The target, phosphocarrier protein HPr: MYSVEVMLQNESGLHARPASQFVFISSKYKSTITVVKDGKEYNGKSILGILSMGAIKGVKLIIKAEGEDEKEAVEALVSIINSNFGE

The starting binder, an antibody Fv: VH: QVQLVQSGAEVKKPGSSVKVSCKASGGSFSNSVISWVRQAPGQGLEYLGEVLVDTSFKNYNKKFKGRVTITADKSTSTAYMELSSLRSEDTAVYYCARTDFGDIEIKGPFEYWGQGTMVTVSS VL: DVVMTQSPLSLPVTLGQPASISCRSSQSLLDSDGDNYLNWFQQRPGQSPRRLIYKASNRDSGVPDRFSGSGSGTDFTLKISRVEAEDVGVYYCMQYMNRDYTFGQGTKLEIK

Here is the predicted structure of the unmutated complex.
Amino acid sequence: MYSVEVMLQNESGLHARPASQFVFISSKYKSTITVVKDGKEYNGKSILGILSMGAIKGVKLIIKAEGEDEKEAVEALVSIINSNFGE
Amino acid sequence: QVQLVQSGAEVKKPGSSVKVSCKASGGSFSNSVISWVRQAPGQGLEYLGEVLVDTSFKNYNKKFKGRVTITADKSTSTAYMELSSLRSEDTAVYYCARTDFGDIEIKGPFEYWGQGTMVTVSS
Amino acid sequence: DVVMTQSPLSLPVTLGQPASISCRSSQSLLDSDGDNYLNWFQQRPGQSPRRLIYKASNRDSGVPDRFSGSGSGTDFTLKISRVEAEDVGVYYCMQYMNRDYTFGQGTKLEIK
Repeated sequence: MYSVEVMLQNESGLHARPASQFVFISSKYKSTITVVKDGKEYNGKSILGILSMGAIKGVKLIIKAEGEDEKEAVEALVSIINSNFGE
Repeated sequence: QVQLVQSGAEVKKPGSSVKVSCKASGGSFSNSVISWVRQAPGQGLEYLGEVLVDTSFKNYNKKFKGRVTITADKSTSTAYMELSSLRSEDTAVYYCARTDFGDIEIKGPFEYWGQGTMVTVSS
Repeated sequence: DVVMTQSPLSLPVTLGQPASISCRSSQSLLDSDGDNYLNWFQQRPGQSPRRLIYKASNRDSGVPDRFSGSGSGTDFTLKISRVEAEDVGVYYCMQYMNRDYTFGQGTKLEIK
């Protein structure tokens, strides 16, 4: 299991297009991916799950992965978050 | 009315590189994934990789690691695939494909296809 | 890698008759949300591939309703209820459960 805490800095947060980008990247990895917001767990590969979080700019998330590519998965997701989803 | 228009056929020598272009029109190029798939003569389809245009996130098929480079130029709505260290086995039709990001979670990859680019590798 | 195996590889069919193509995956393509990450493509002679079916059972836009997909997990089927002359070509299944997408070998549909 590998996890990193990050903060959303982009204006849209994890809505609409950023949410879709996040799920697309998550789905490229074999690992189970979980996003933790306010102690609640969401499936990182579920667009409905990610949209339902209501994660806005300034929210802290824990990006968590478990599987053979867990480190690569978390690093890719943290990278897209830190790049503000190309906004 | 999405269209993908690829560059013309190429004849290359072993050991050289080829760069195929894929110009997109219609829809939002920035809000898309451009993928590359090849087909050797009389054979099936083989995925090479893709780029998420807006973020430049890339995925390469590990079979081709180190030989394939995929890029996109937002200003010209054009994606590129470069295959290096060409061998005779790389002779194929190379396709680009596009998926609108609004549809990718519902419909998956390879929504729209280019016309294909024949690349022939011969001595 | 996820291996996709199609059967049959060659499918001669009489015009107006049904056709059925099988696709088997070496790993389950069913995710936790109940979606199967399998698409079907058609490639007519001399043309680029075209997506027919997404998520195992959903027809893509503009695909005739004589085409249907079914199955779940590791076993999937593409059916054509009444084959027409324009249906000649090669049909591919493809998994996108993992990041290295893989296709089946193709099934060549011919009119006999």

The site on HPr is mostly helical. One stretch runs from Ala16 to Tyr29 and mixes polar residues (Arg17, Ser20, Gln21, Lys28) with hydrophobic ones (Val23, Phe24, Ile25). It is joined by residues between Asn43 and Leu51 and by a C-terminal region that includes Ile80 and Phe85.

Binder residues are marked VH or VL, unmarked residues belong to HPr, and numbering is sequential along each chain. All structures and binding effects here are computed, and none has been tested by experiment. Each round compares a variant with the reference, the best design so far.

Would VL Arg99Gln, in CDR-L3, bind HPr better or worse than the starting design? The start has no reliably modelled binding position, so the arginine's contacts are unknown. The prediction is worse, and the start remains the reference. The variant cannot be placed with confidence either, leaving no contacts to explain the result.

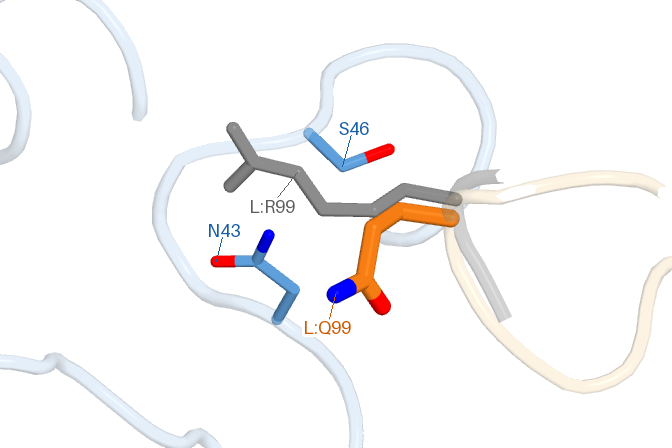
VL Arg99Gln near HPr Asn43 and Ser46, with the old binder laid onto the new pose, the old side chain gray, the new one orange and target residues blue. The close-ups each come from a single predicted structure, whose polar contacts are dashed; some don't hold up in repeat predictions, and the text doesn't count them.

Does VH Thr55Arg help or hurt? This CDR-H2 threonine likewise has no contacts that can be assigned. The mutation is predicted to hurt and is dropped. How the variant sits on HPr is uncertain, so a poor fit for the long, charged arginine is only a guess.

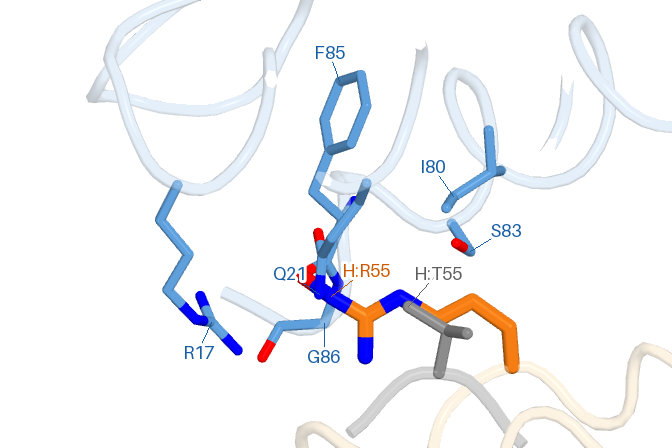
VH Thr55Arg with HPr Arg17, Gln21, Ile80 and Phe85.

Does VH Thr55Val, at the same threonine with its unknown contacts, favour or disfavour binding? It favours binding in the model and becomes the reference. The complex now has a well-defined arrangement, with the valine against Ile80 and Phe85. Valine keeps threonine's branched shape but has a methyl in place of the hydroxyl, which probably suits these two nonpolar partners.

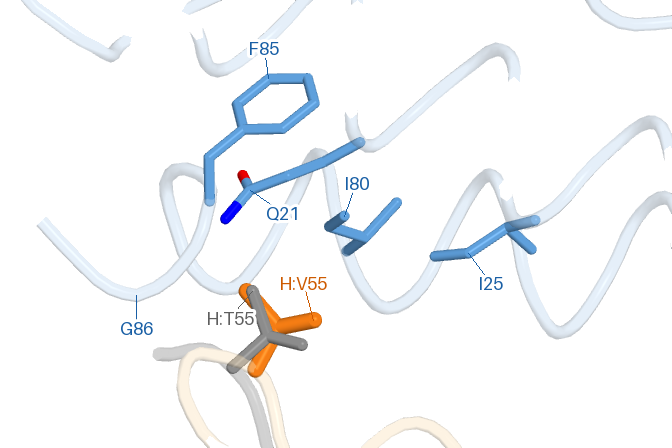
VH Thr55Val with HPr Gln21, Ile25, Ile80 and Phe85.

Would VH Val55His, replacing the valine that rests on Ile80 and Phe85, bind better or worse? The prediction is far worse than the reference, so valine stays. The model no longer settles on a position for the antibody. Histidine's larger, polar ring is probably a poor match for this hydrophobic patch.

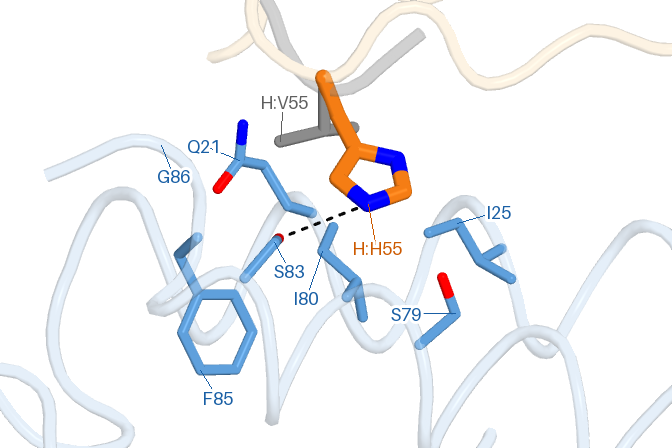
VH Val55His with HPr Ile25, Ile80, Ser83 and Phe85.

In CDR-H3, VH Phe101 lies against Ser20, Gln21 and Phe24. Does VH Phe101Leu help or hurt? It is predicted to help and is carried forward. Leucine touches the same three residues, and VH Glu105 gains a contact with Ile47. A smaller, nonaromatic side chain may fit the helix surface more easily and let the rest of the loop settle.

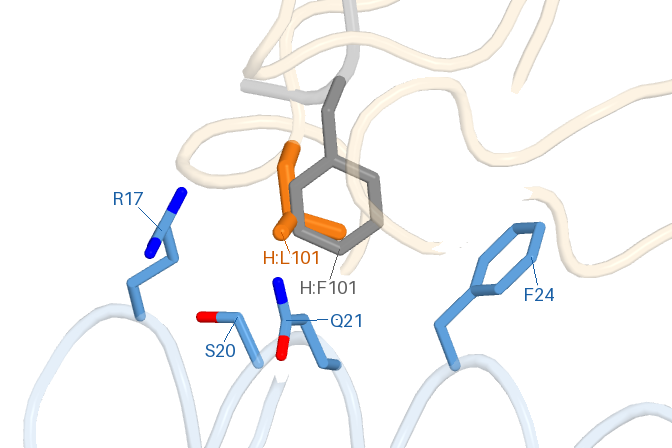
VH Phe101Leu with HPr Arg17, Ser20, Gln21 and Phe24.

VL Arg99 now leans on Lys28 and hydrogen-bonds to its backbone. Does VL Arg99Tyr favour or disfavour binding? In the model it does neither, and the reference is unchanged. Tyrosine still touches Lys28 but lacks the hydrogen bond, which suggests that the bond is worth little or that the ring's packing makes up for it.

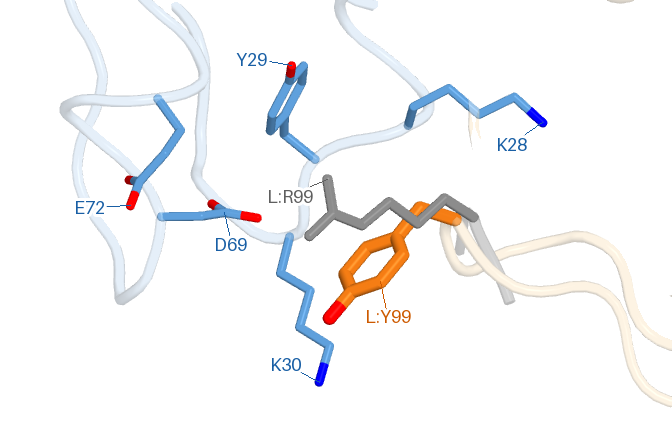
VL Arg99Tyr with HPr Lys28, Tyr29, Lys30 and Glu72.

Would VL Tyr101Ile, removing a CDR-L3 hydrogen bond to Lys28, bind better or worse? Neither: predicted binding is about the same, and tyrosine is retained. Isoleucine only grazes the lysine, so this hydrogen bond also appears dispensable.

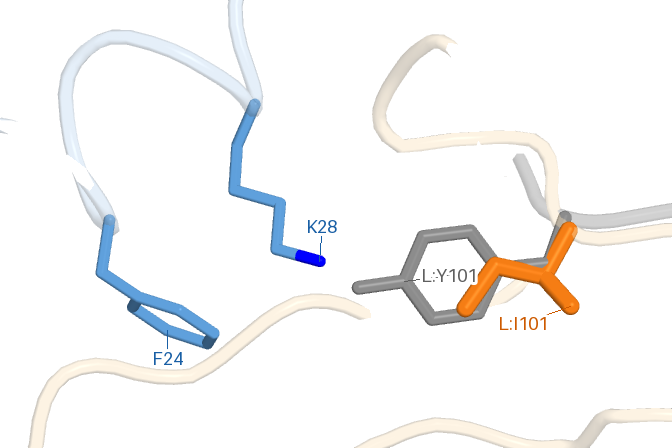
VL Tyr101Ile with HPr Phe24 and Lys28.

In CDR-H2, VH Asp54 forms a salt bridge with Arg17 and a hydrogen bond with Gln21. Does VH Asp54Ser help or hurt? It helps, by prediction, and joins the reference. Serine keeps the bond to Gln21 and gives up the salt bridge. The contacts alone do not explain the gain, though a carboxylate can cost more to strip of water than its ion pair repays.

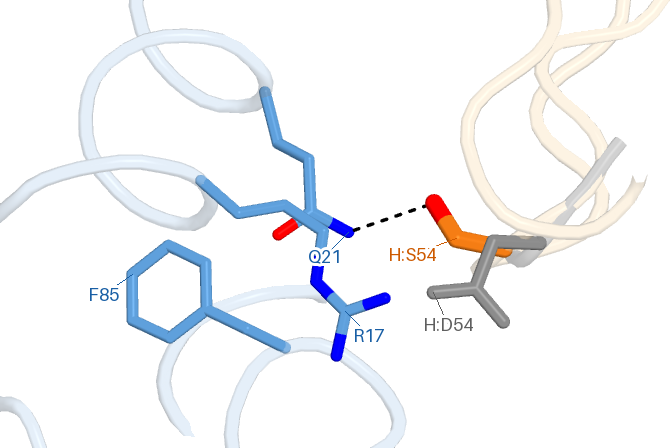
VH Asp54Ser with HPr Arg17, Gln21 and Phe85.

Does VH Leu101Phe, restoring the ring where leucine meets Ser20, Gln21 and Phe24, favour or disfavour binding? It is computed to disfavour binding, so leucine stays. Phenylalanine reaches the same partners, which points to shape as the likely difference. Leucine is preferred whether VH position 54 holds aspartate or serine.

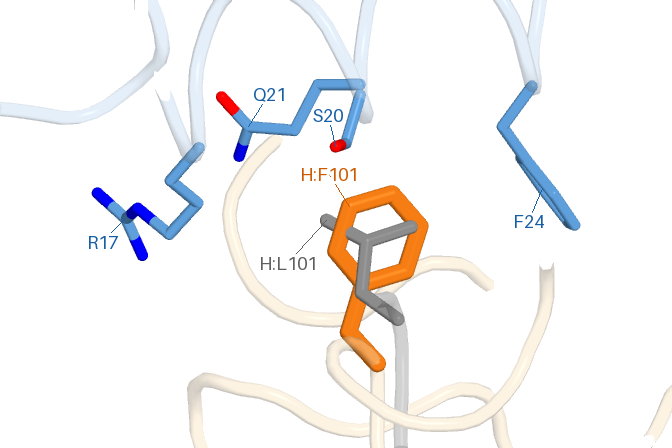
VH Leu101Phe with HPr Arg17, Ser20, Gln21 and Phe24.

Would VL Ser32Asp + VL Tyr37Gln bind better or worse? Neither of the old CDR-L1 residues touches HPr consistently. The pair is predicted to bind better than the reference, and both mutations are kept. VL Asp32 hydrogen-bonds to Asn43, while VL Gln37 has no regular partner on the target. Elsewhere, VL Asp33 gains a hydrogen bond to Ser46 and VH Glu50 comes against Phe24. Carboxylates are good acceptors for amide and hydroxyl groups, so the loop may be better anchored, but neither mutation can be credited alone.

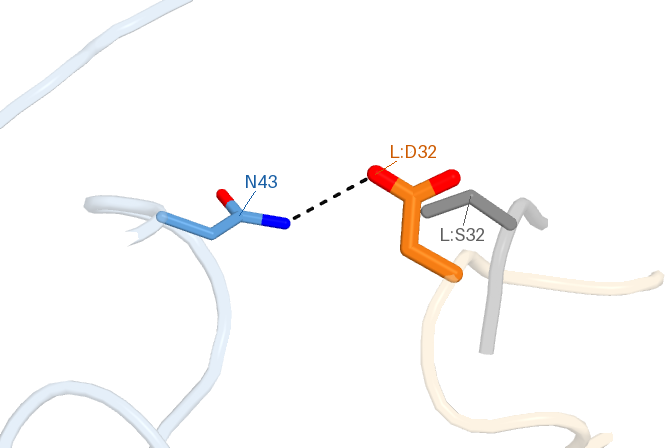
VL Ser32Asp with HPr Asn43.

VH Phe57, in CDR-H2, spans Phe24, Ile25, Lys28 and Tyr29. Does VH Phe57Ile help or hurt? The model says it hurts, and phenylalanine remains. Isoleucine reaches only Ile25. Being hydrophobic is apparently not enough here, where a broad ring can cover residues on successive turns of the helix.

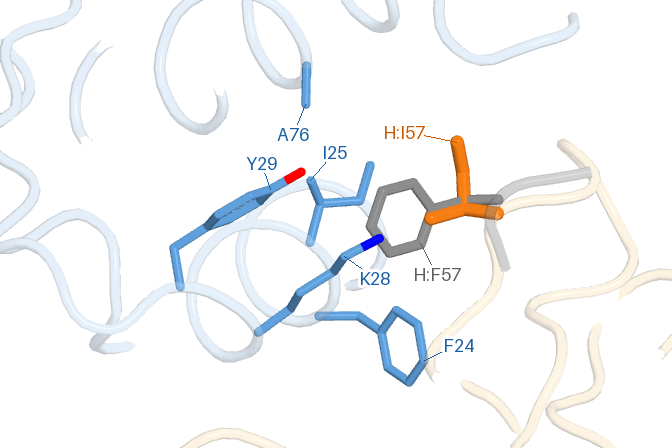
VH Phe57Ile with HPr Phe24, Ile25, Lys28 and Tyr29.

Does VH Val55Ala + VL Arg99Phe favour or disfavour binding? The valine sits on Ile80 and Phe85, and in the current reference the arginine touches Phe24, Ser27 and Lys28 and hydrogen-bonds to the Phe24 backbone. The pair strongly disfavours predicted binding and is discarded. Alanine keeps Ile80 but loses Phe85, while the new phenylalanine lies along Lys28, Tyr29 and Lys30 without the hydrogen bond. VL Asp33 gains a contact with Leu48, and VH Lys62 comes close to the similarly charged Lys30. Lost packing and charge repulsion could both contribute, and the two mutations' shares cannot be separated.

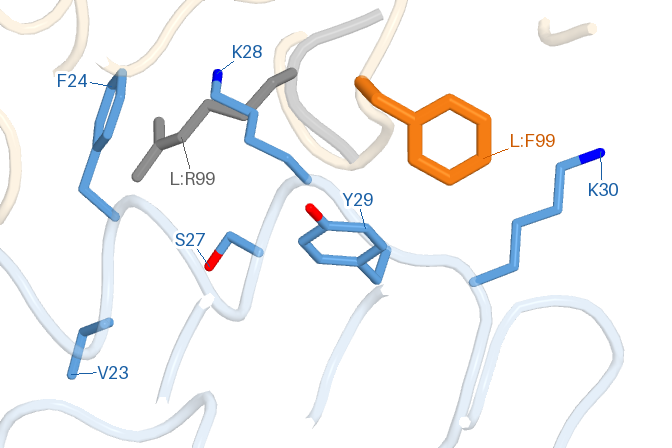
VL Arg99Phe with HPr Phe24, Ser27, Lys28, Tyr29 and Lys30.

Would VH Thr99Phe bind better or worse, given that this CDR-H3 threonine makes no lasting contact with HPr? Better, according to the model, and it becomes the reference. The new ring meets Phe24, while VH Glu50, VH Phe57 and VH Ile104 lose touch with that residue. Along CDR-H3, the VH Gly102 backbone now hydrogen-bonds to Ser20, VH Asp103 meets Ala16 and VH Ile104 reaches Leu51. The likely benefit is an aromatic partner for Phe24, together with a loop that spreads further over the target.

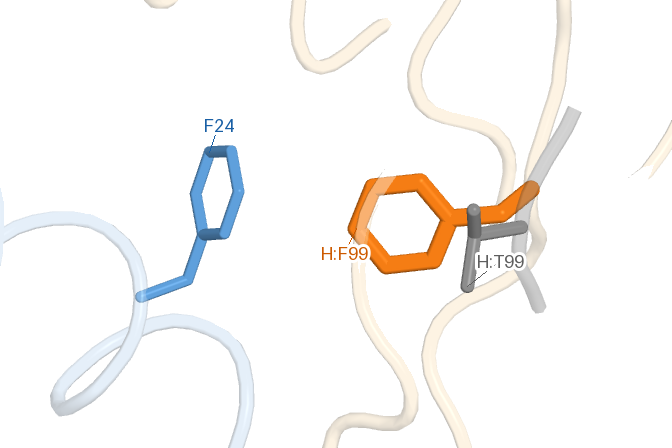
VH Thr99Phe with HPr Phe24.

Does VL Asp32Glu, lengthening the side chain that hydrogen-bonds to Asn43, help or hurt? It is predicted to do neither, so aspartate stays. Glutamate keeps the bond and also lies against Asn43, Lys45 and Ser46. Either acid seems able to serve as the acceptor, and extra contact with this polar surface appears to add little.

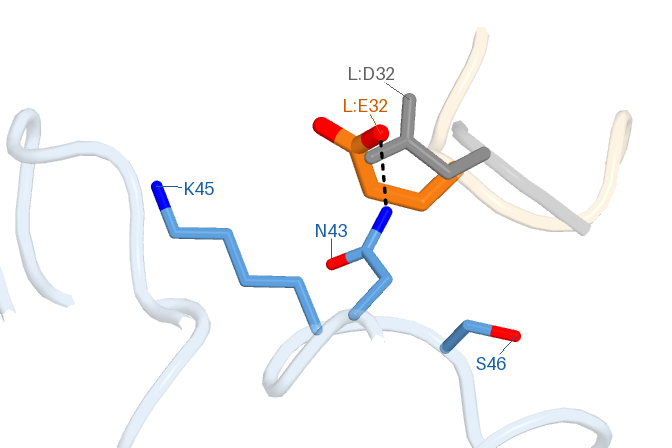
VL Asp32Glu with HPr Asn43, Lys45 and Ser46.

Does VL Tyr101Trp, replacing the tyrosine that hydrogen-bonds to Lys28, favour or disfavour binding? It disfavours binding in the model and is not kept. Tryptophan contacts Phe24 instead, and VL Arg99 trades its bond to the Lys28 backbone for a salt bridge with Glu72. Since isoleucine also gives up the tyrosine's hydrogen bond without a clear cost, the bulky indole and the rearrangement around it are the likelier cause.

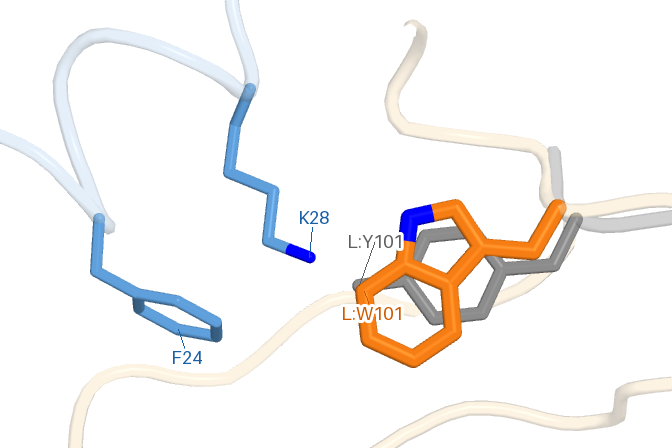
VL Tyr101Trp with HPr Phe24 and Lys28.

Would VH Asp103Glu, at the CDR-H3 residue touching Ala16, bind better or worse? The prediction is about the same, and the reference stands. Glutamate carries the same charge and makes the same contact, so its extra methylene seems to offer nothing new.

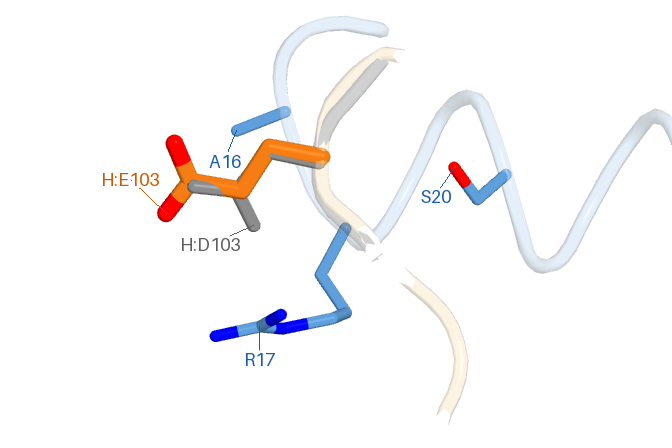
VH Asp103Glu with HPr Ala16, Arg17 and Ser20.

VH Leu52, in CDR-H2, nestles against Gln21, Phe24 and Ile25. Does VH Leu52Phe help or hurt? It is expected to hurt, so leucine is retained. The ring keeps all three partners, but VH Asn59 loses Lys28, VH Ile104 loses Leu51 and VH Lys62 approaches the positive Lys30. VL Arg99 again exchanges its Lys28 backbone bond for a salt bridge with Glu72. Such scattered changes suggest that extra bulk here shifts how the whole antibody sits.

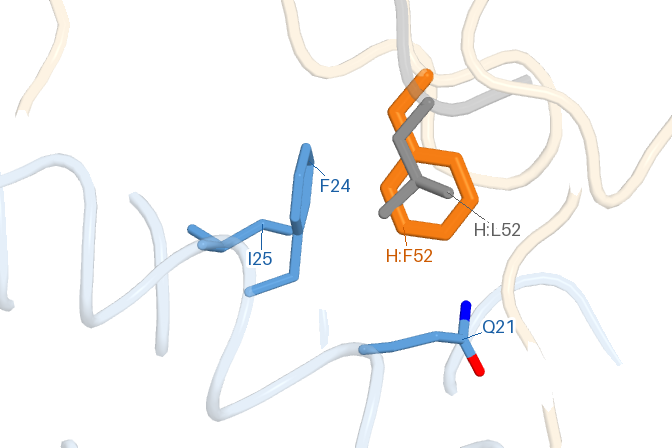
VH Leu52Phe with HPr Gln21, Phe24 and Ile25.

The best design overall carries VH Asp54Ser + Thr55Val + Thr99Phe + Phe101Leu and VL Ser32Asp + Tyr37Gln. It is predicted to bind far better than the start, and its interface is modelled with confidence.

Its sequence: VH: QVQLVQSGAEVKKPGSSVKVSCKASGGSFSNSVISWVRQAPGQGLEYLGEVLVSVSFKNYNKKFKGRVTITADKSTSTAYMELSSLRSEDTAVYYCARFDLGDIEIKGPFEYWGQGTMVTVSS VL: DVVMTQSPLSLPVTLGQPASISCRSSQSLLDDDGDNQLNWFQQRPGQSPRRLIYKASNRDSGVPDRFSGSGSGTDFTLKISRVEAEDVGVYYCMQYMNRDYTFGQGTKLEIK

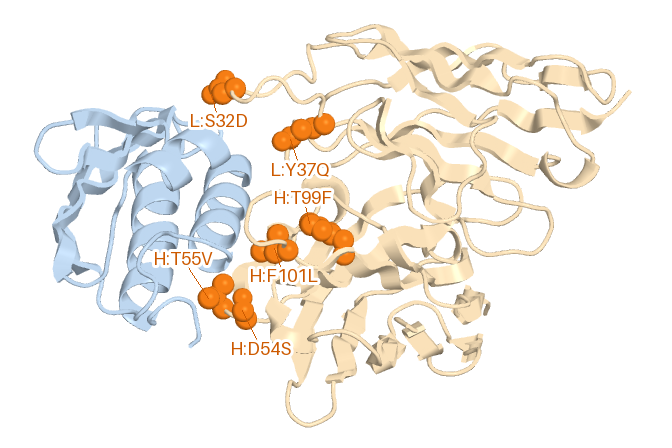
The whole final complex, with HPr pale blue, the binder pale orange and side chains that differ from the start shown as orange spheres.

Against HPr, the predictions favour a hydrophobic core supplied by VH and centred on the target's Phe24, with side chains matched in size to each position. That means phenylalanine at VH 99 and leucine at VH 52 and VH 101, with VH Val33 and VH Ile106 also touching Phe24. Beside this core, they favour an aromatic ring at VH 57 across Ile25, Lys28 and Tyr29, and a compact, nonpolar valine at VH 55 against Ile80 and Phe85.

The favoured polar contacts are a small, neutral serine at VH 54 for Gln21 and an acidic CDR-L1 for Asn43 and Ser46, the latter modelled alongside VL Gln37. Either acid serves at VL 32 or VH 103, and the CDR-L3 hydrogen bonds to Lys28 appear individually replaceable. The predictions argue against polar or charged residues at VH 55, trading the VH 57 ring for isoleucine, phenylalanine at VH 52 or VH 101, tryptophan at VL 101 and, with no structural explanation, glutamine at VL 99. On this surface they seem to reward a close fit more than an added salt bridge.